The target was gamma-glutamylcyclotransferase, or possibly one domain of it: MARHFFFYGTLRRDLVTAPSAKLIEGLELVGPATLKGRIFAKFDPRGAYPVLLRDGIGTVHGIVCRGGERFTIRSLAALDRYEGAARAGGEYVRRPMPVMLGRGGAITADAYLYTRRVTPDLIPIPHGDFARWLAETGERPFG

The starting binder was a nanobody, numbered sequentially along its chain: EVQLVESGGGVVQPGGSLRLSCVASRISVSTVSMAWYRQTPGNQRDWLATILIRGNTYYADSVKGRFTVSRDNAKNTVYLQMNSLRPEDTALYYCRDLRNGYWGQGTLVTVSS

Here is the predicted structure of the unmutated complex.
Amino acid sequence: MARHFFFYGTLRRDLVTAPSAKLIEGLELVGPATLKGRIFAKFDPRGAYPVLLRDGIGTVHGIVCRGGERFTIRSLAALDRYEGAARAGGEYVRRPMPVMLGRGGAITADAYLYTRRVTPDLIPIPHGDFARWLAETGERPFG
Amino acid sequence: EVQLVESGGGVVQPGGSLRLSCVASRISVSTVSMAWYRQTPGNQRDWLATILIRGNTYYADSVKGRFTVSRDNAKNTVYLQMNSLRPEDTALYYCRDLRNGYWGQGTLVTVSS
């Protein structure tokens, strides 16, 4: 059963670092995509990472991957644990979202949505592209 | 260990201006994002302004247009220029190193007639 994921942050194939690359190892690249929402940057001693809200009218840029034969139930559990989505009250929750592929039209993909209140110190990313934001600001990604 | 020392607080009349300084040691202010916060008695620290590594700045709505954060790399110092001060700006003001999470000890600003 193929499952699609929309990654907009540090698990994007073009941003992921070696320590976290194993989390997406069993996923196959589908391509660049967008979804309707908005993202903010959040700071941590280990680096900056984005949080996604579905309540905005903006465009969020990301990468869609799908589960291949090597992407198992154990692989999904590891992703959910990494994102803090394995328990109630965690920082993210995984939900299906409508996503527009750059080529190939609309699909449904799971995305990790922020569960907490947006505090005023979170930095909005109006253009919706975390990789671009890192390049513009010189900030380092979480990892 | 990183140290942050705020200064420039004092007593000022409504409508007045102050410039706060945050002098850093054991870290270069050019290599980290820095932020200003303030705190009134009995409340959590409120975020005011952030300056990112490449100089992008962001402000809380309550101070936008009145406060300006800036950086002087030669003096290893971050500033908060506060204009059009109001009695509700009375607080203890802190700078923070967002990479390492360090806080300064604070500098008191009192805005009163």

All structures and outcomes described here were computed, and none was measured in an experiment.

The first variant swapped I to R at position 53, in the binder's CDR2, and was predicted to bind far worse than the starting design, which served as the reference. I53 had rested against target E139 and formed a backbone hydrogen bond with it. An arginine might seem a natural partner for that glutamate, but the variant had no reliable placement on the target, so contacts could not explain the loss.

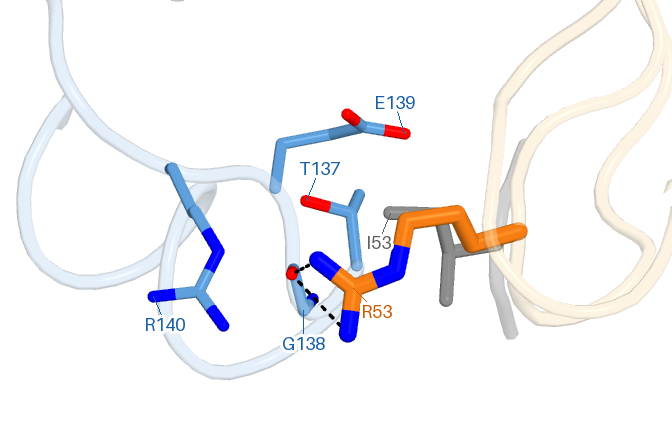
The I to R swap at binder position 53 beside target T137, G138, E139 and R140, with the old side chain gray, the new one orange and the target's residues blue. These views use one predicted model apiece and draw its polar contacts as dashes; the text follows the consensus of the predictions, so the two can differ.

Swapping I to N at position 53 was expected to weaken the complex. Again the binding geometry was uncertain. Since both a charged and a neutral polar replacement fared worse, the branched, nonpolar isoleucine may have supported local packing or the shape of the loop. It was retained.

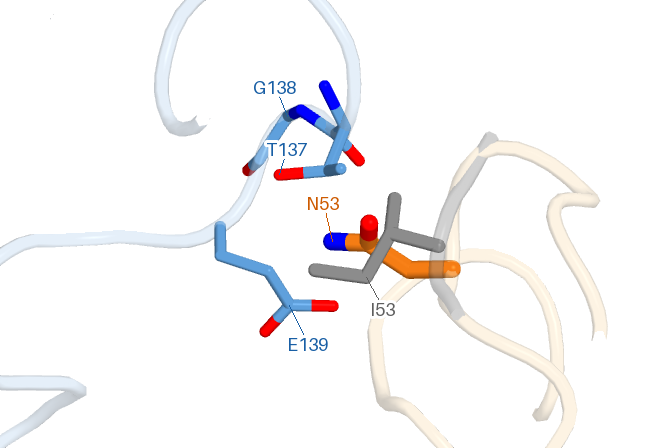
The I to N swap at binder position 53, laid onto the earlier design's pose, with target T137, G138 and E139.

For L to M at position 52, also in CDR2, the prediction was weaker binding. L52 had nestled among target F43, W133, T137 and E139, whereas the methionine variant could not be positioned with confidence. Methionine is similarly hydrophobic but more flexible, so nonpolar character alone was probably insufficient here. The reference stood.

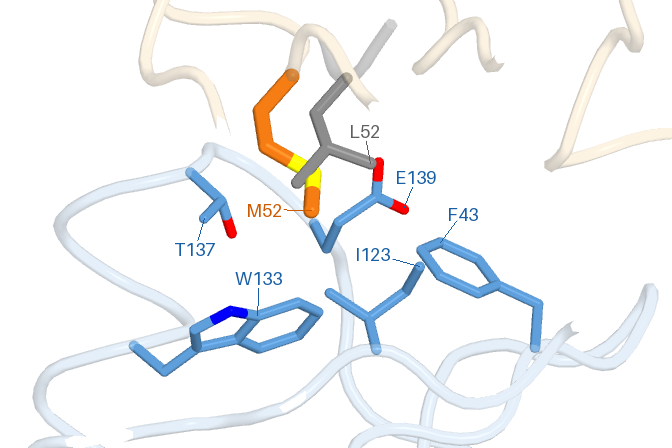
The L to M swap at binder position 52, with target F43, I123, W133, T137 and E139.

The L to V swap at position 98, in CDR3, seemed to help modelled binding. Valine kept leucine's contact with target F43, while binder R99 gained a contact with target P45 and binder S33 lost its own with F43. The shorter side chain may have let the loop settle more comfortably against the aromatic ring. This variant became the reference.

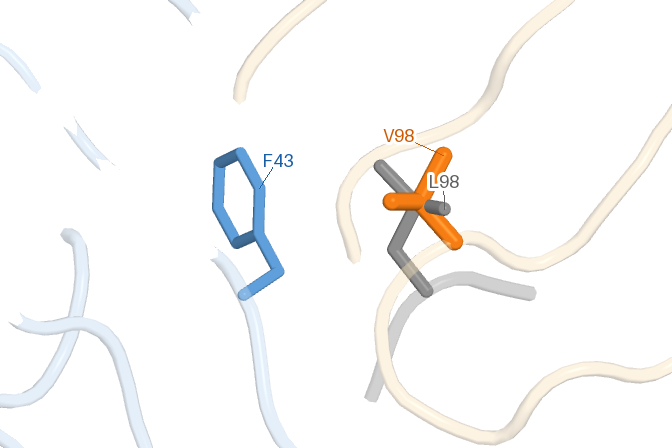
The L to V swap at binder position 98, with target F43.

In models of the complex, the variant with Y in place of L at position 52 bound far more favorably than the reference. Leucine had touched target F43, W133 and T137. Tyrosine left F43, lay against W133, T137 and E139, and hydrogen-bonded to W133. The binder also shifted: its framework residues Y37 and Q44 met target P120, with Y37 bonding to the backbone there, while binder W47 left target P120 and D121 and binder I53 lost its backbone bond to E139. A ring tipped with a hydroxyl plausibly suited this partly aromatic, partly polar patch better than leucine or methionine. The swap was carried forward.

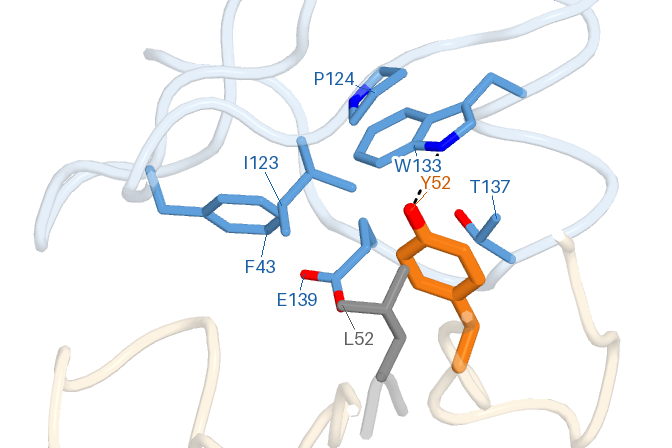
The L to Y swap at binder position 52, with target F43, I123, P124, W133, T137 and E139.

Pairing S to N at position 33, in CDR1, with Y to E at position 58, in CDR2, appeared to hurt predicted binding greatly. S33 had hydrogen-bonded to target E139. Y58 had covered target P126, H127, W133 and T137, with hydrogen bonds to H127 and E136. No dependable arrangement emerged for the variant, which was discarded. Removing a broad ring and putting a negative charge near E136 could have been costly, but the effects of the swaps could not be separated.

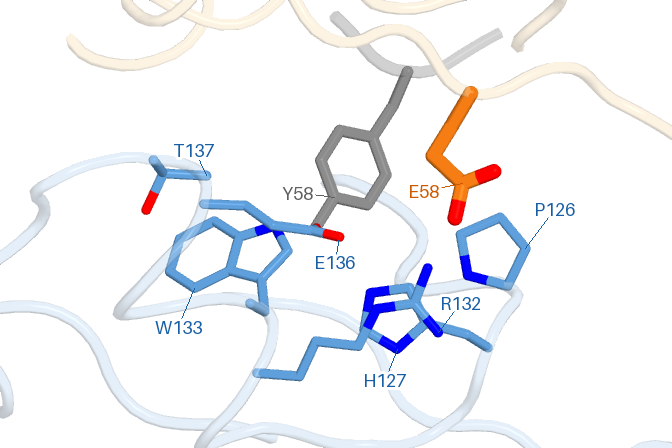
The Y to E swap at binder position 58, with target P126, H127, R132, W133, E136 and T137.

Swapping R to H at position 54, in CDR2, was expected to leave the complex about as stable as before. Both residues lay against target T137 and G138 and made a main-chain hydrogen bond with T137. Histidine replaced arginine's bond to the target backbone at A135 with one at G138, perhaps an even exchange. The reference kept R54.

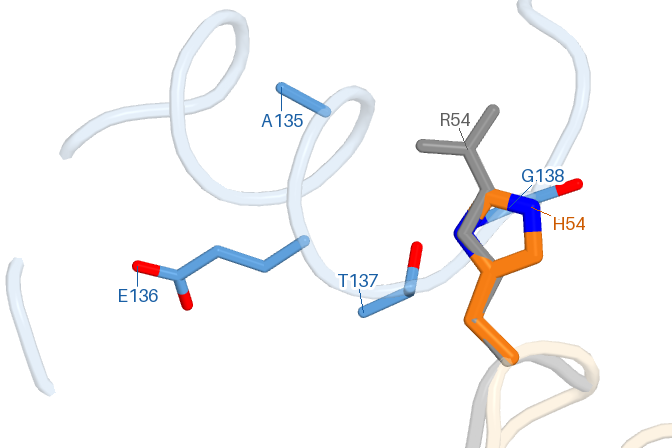
The R to H swap at binder position 54, with target A135, E136, T137 and G138.

For T to W at position 50, in CDR2, the prediction was much weaker binding. T50 had only grazed target I123, and the tryptophan variant found no convincing binding mode. The light contact probably did not signal room for a bulky indole, and threonine stayed.

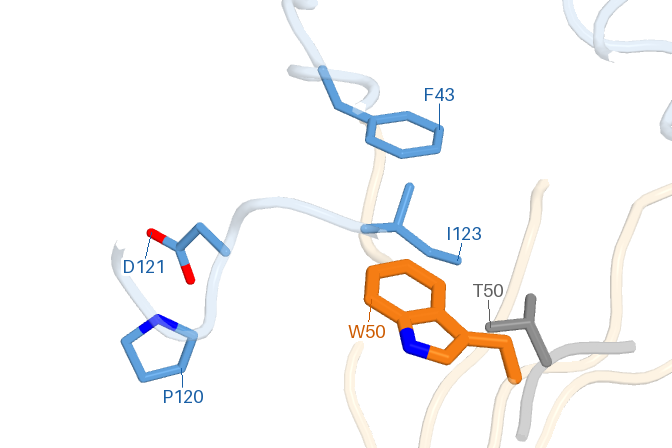
The T to W swap at binder position 50, with target F43, P120, D121 and I123.

The R to K swap at position 54 seemed to make little difference to computed binding. Lysine reproduced arginine's hydrogen bonds to the backbone of target A135 and T137, along with its packing against T137 and G138. Arginine's guanidinium group therefore appeared dispensable, although the reference remained unchanged.

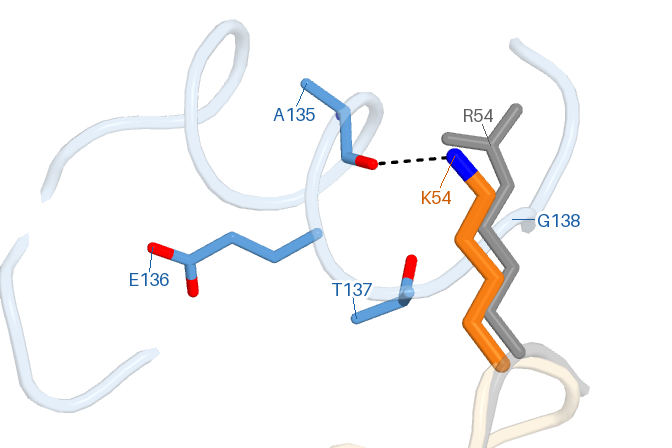
The R to K swap at binder position 54, with target A135, E136, T137 and G138.

When modelled with the target, the variant carrying S to K at position 33 bound far less favorably than the reference. Serine's hydrogen bond to target E139 gave way to a salt bridge, and lysine pressed against both E139 and F43. However, the binder moved, separating its Q44 and R45 from target P120 and its W47 from target I123. Accommodating the long side chain apparently cost more at the framework than the charge pair returned, and S33 was kept.

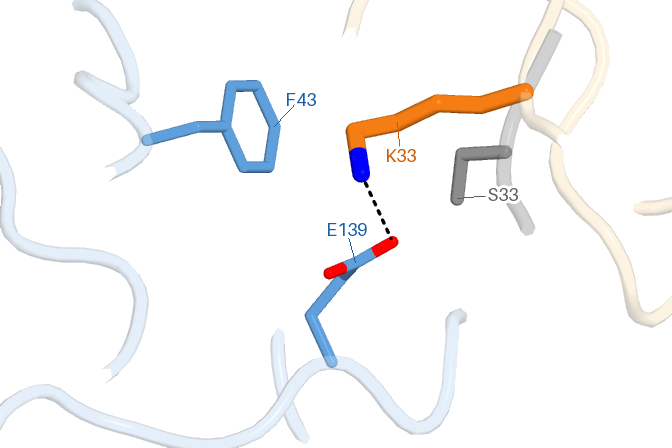
The S to K swap at binder position 33, with target F43 and E139.

Swapping R to Q at position 99, in CDR3, appeared to improve predicted binding. Arginine's salt bridge with target E139 became a hydrogen bond from glutamine, and binder I53 and R54 lost their main-chain bonds to target T137. These contacts did not readily explain the gain, although a neutral amide may be less costly to withdraw from water. The variant became the reference.

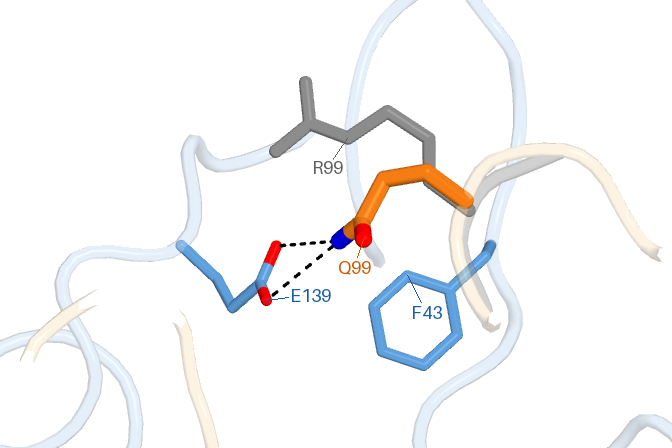
The R to Q swap at binder position 99, with target F43 and E139.

Together, N to T at position 56 and Y to W at position 59, both in CDR2, were expected to strengthen the complex. T56 preserved asparagine's contact with target E136 and added a hydrogen bond to its backbone. W59, like the tyrosine before it, only brushed target P126. The new bond offered a plausible explanation, but neither swap was examined alone. Both were carried forward.

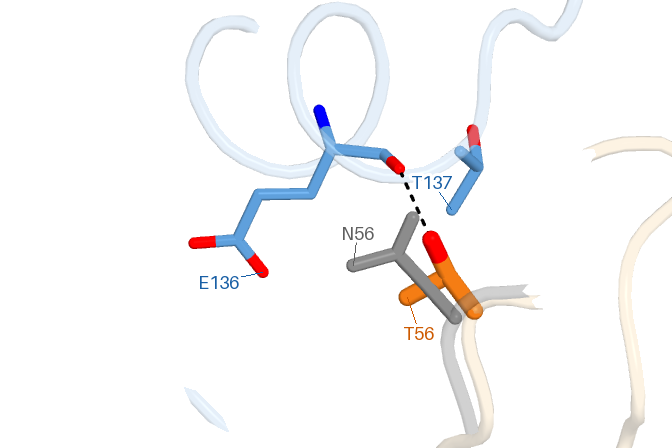
The N to T swap at binder position 56, with target E136 and T137.

For Y to L at position 52, which restored the starting residue, the prediction was a large loss of binding. Leucine regained target F43 but could not hydrogen-bond to W133. As the binder repositioned, its S33, W47 and T50 picked up target F43, P120 and I123, respectively. Meanwhile, binder Q44 and R45 left P120, and Q44 lost its bond to the backbone of target V118. Tyrosine was retained, and the result supported the inference that it helped orient the whole nanobody.

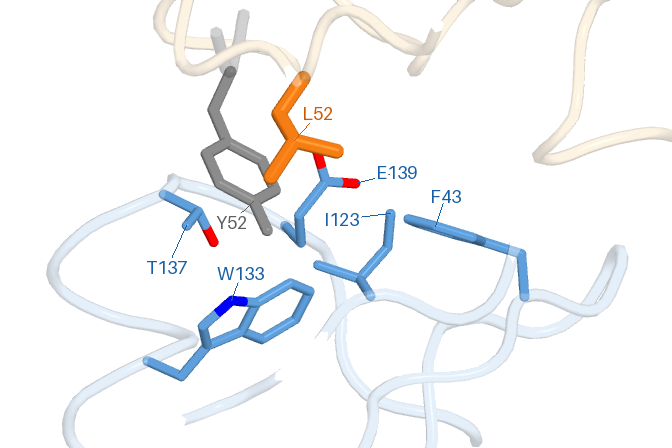
The Y to L swap at binder position 52, with target F43, I123, W133, T137 and E139.

The R to N swap at position 96, in CDR3, seemed to hurt modelled binding. Arginine had lain against target D121 and hydrogen-bonded to the backbone of P120 and D121. Asparagine made no lasting target contact, and binder Q44, R45 and W47 lost packing on the same loop. The shorter side chain probably could not reach far enough to secure that region, so R96 stayed.

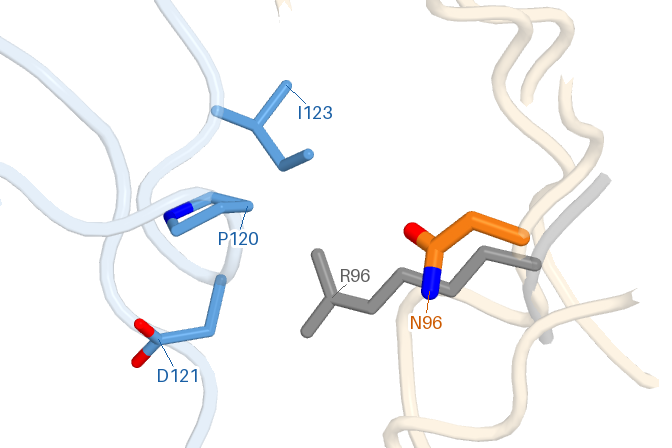
The R to N swap at binder position 96, with target P120, D121 and I123.

In the computed complex, the variant with R to I at position 54 bound far less favorably than the reference and was set aside. Isoleucine touched target T137 and G138 but lost arginine's hydrogen bond to the backbone of A135. Arginine, histidine and lysine could all donate a side-chain hydrogen bond to this stretch, which suggested that polarity mattered more here than packing.

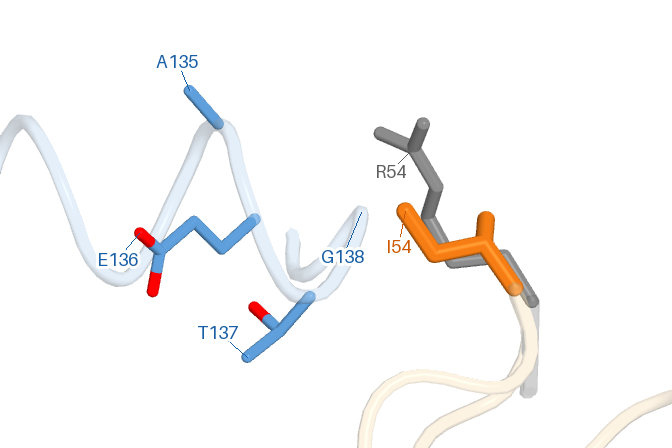
The R to I swap at binder position 54, with target A135, E136, T137 and G138.

The best design overall combined L to Y at position 52, N to T at position 56, Y to W at position 59, L to V at position 98 and R to Q at position 99. It was predicted to bind far better than the starting nanobody, with a confidently modelled interface.

Its sequence was: EVQLVESGGGVVQPGGSLRLSCVASRISVSTVSMAWYRQTPGNQRDWLATIYIRGTTYWADSVKGRFTVSRDNAKNTVYLQMNSLRPEDTALYYCRDVQNGYWGQGTLVTVSS

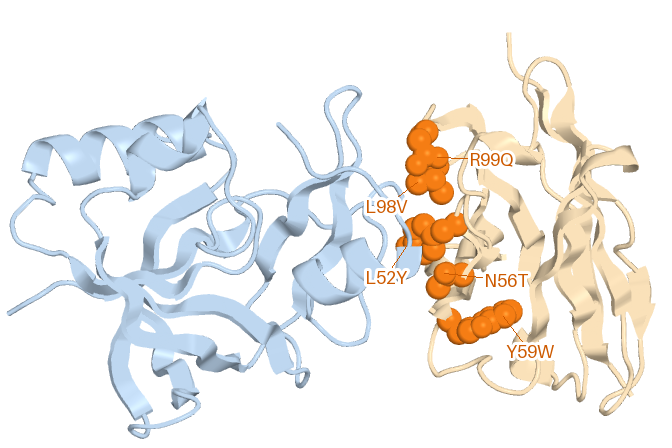
The whole final complex, with the target pale blue, the binder pale orange and the side chains that differ from the start as orange spheres.

The predictions favored a binder that engaged both the target's W133 to E139 segment and its loop around P120. At the former, they favored tyrosines at binder positions 52 and 58, combining aromatic packing with hydrogen bonds, and a hydrogen-bond donor at 54. They also preferred isoleucine at 53, with T56 and W59 supported only as a pair. Target E139 was best met by a small serine at 33 and a neutral glutamine at 99, and target F43 by a compact valine at 98. Along the target loop from V118 to P126, the modelled interface rested on the binder's long R96 and its framework residues Y37, Q44, R45, W47 and W103. The predictions disfavored aliphatic replacements at 52 or 54, polar ones at 53, tryptophan's bulk at 50 and a short side chain at 96, and they gave no reward for setting a positive charge opposite target E139.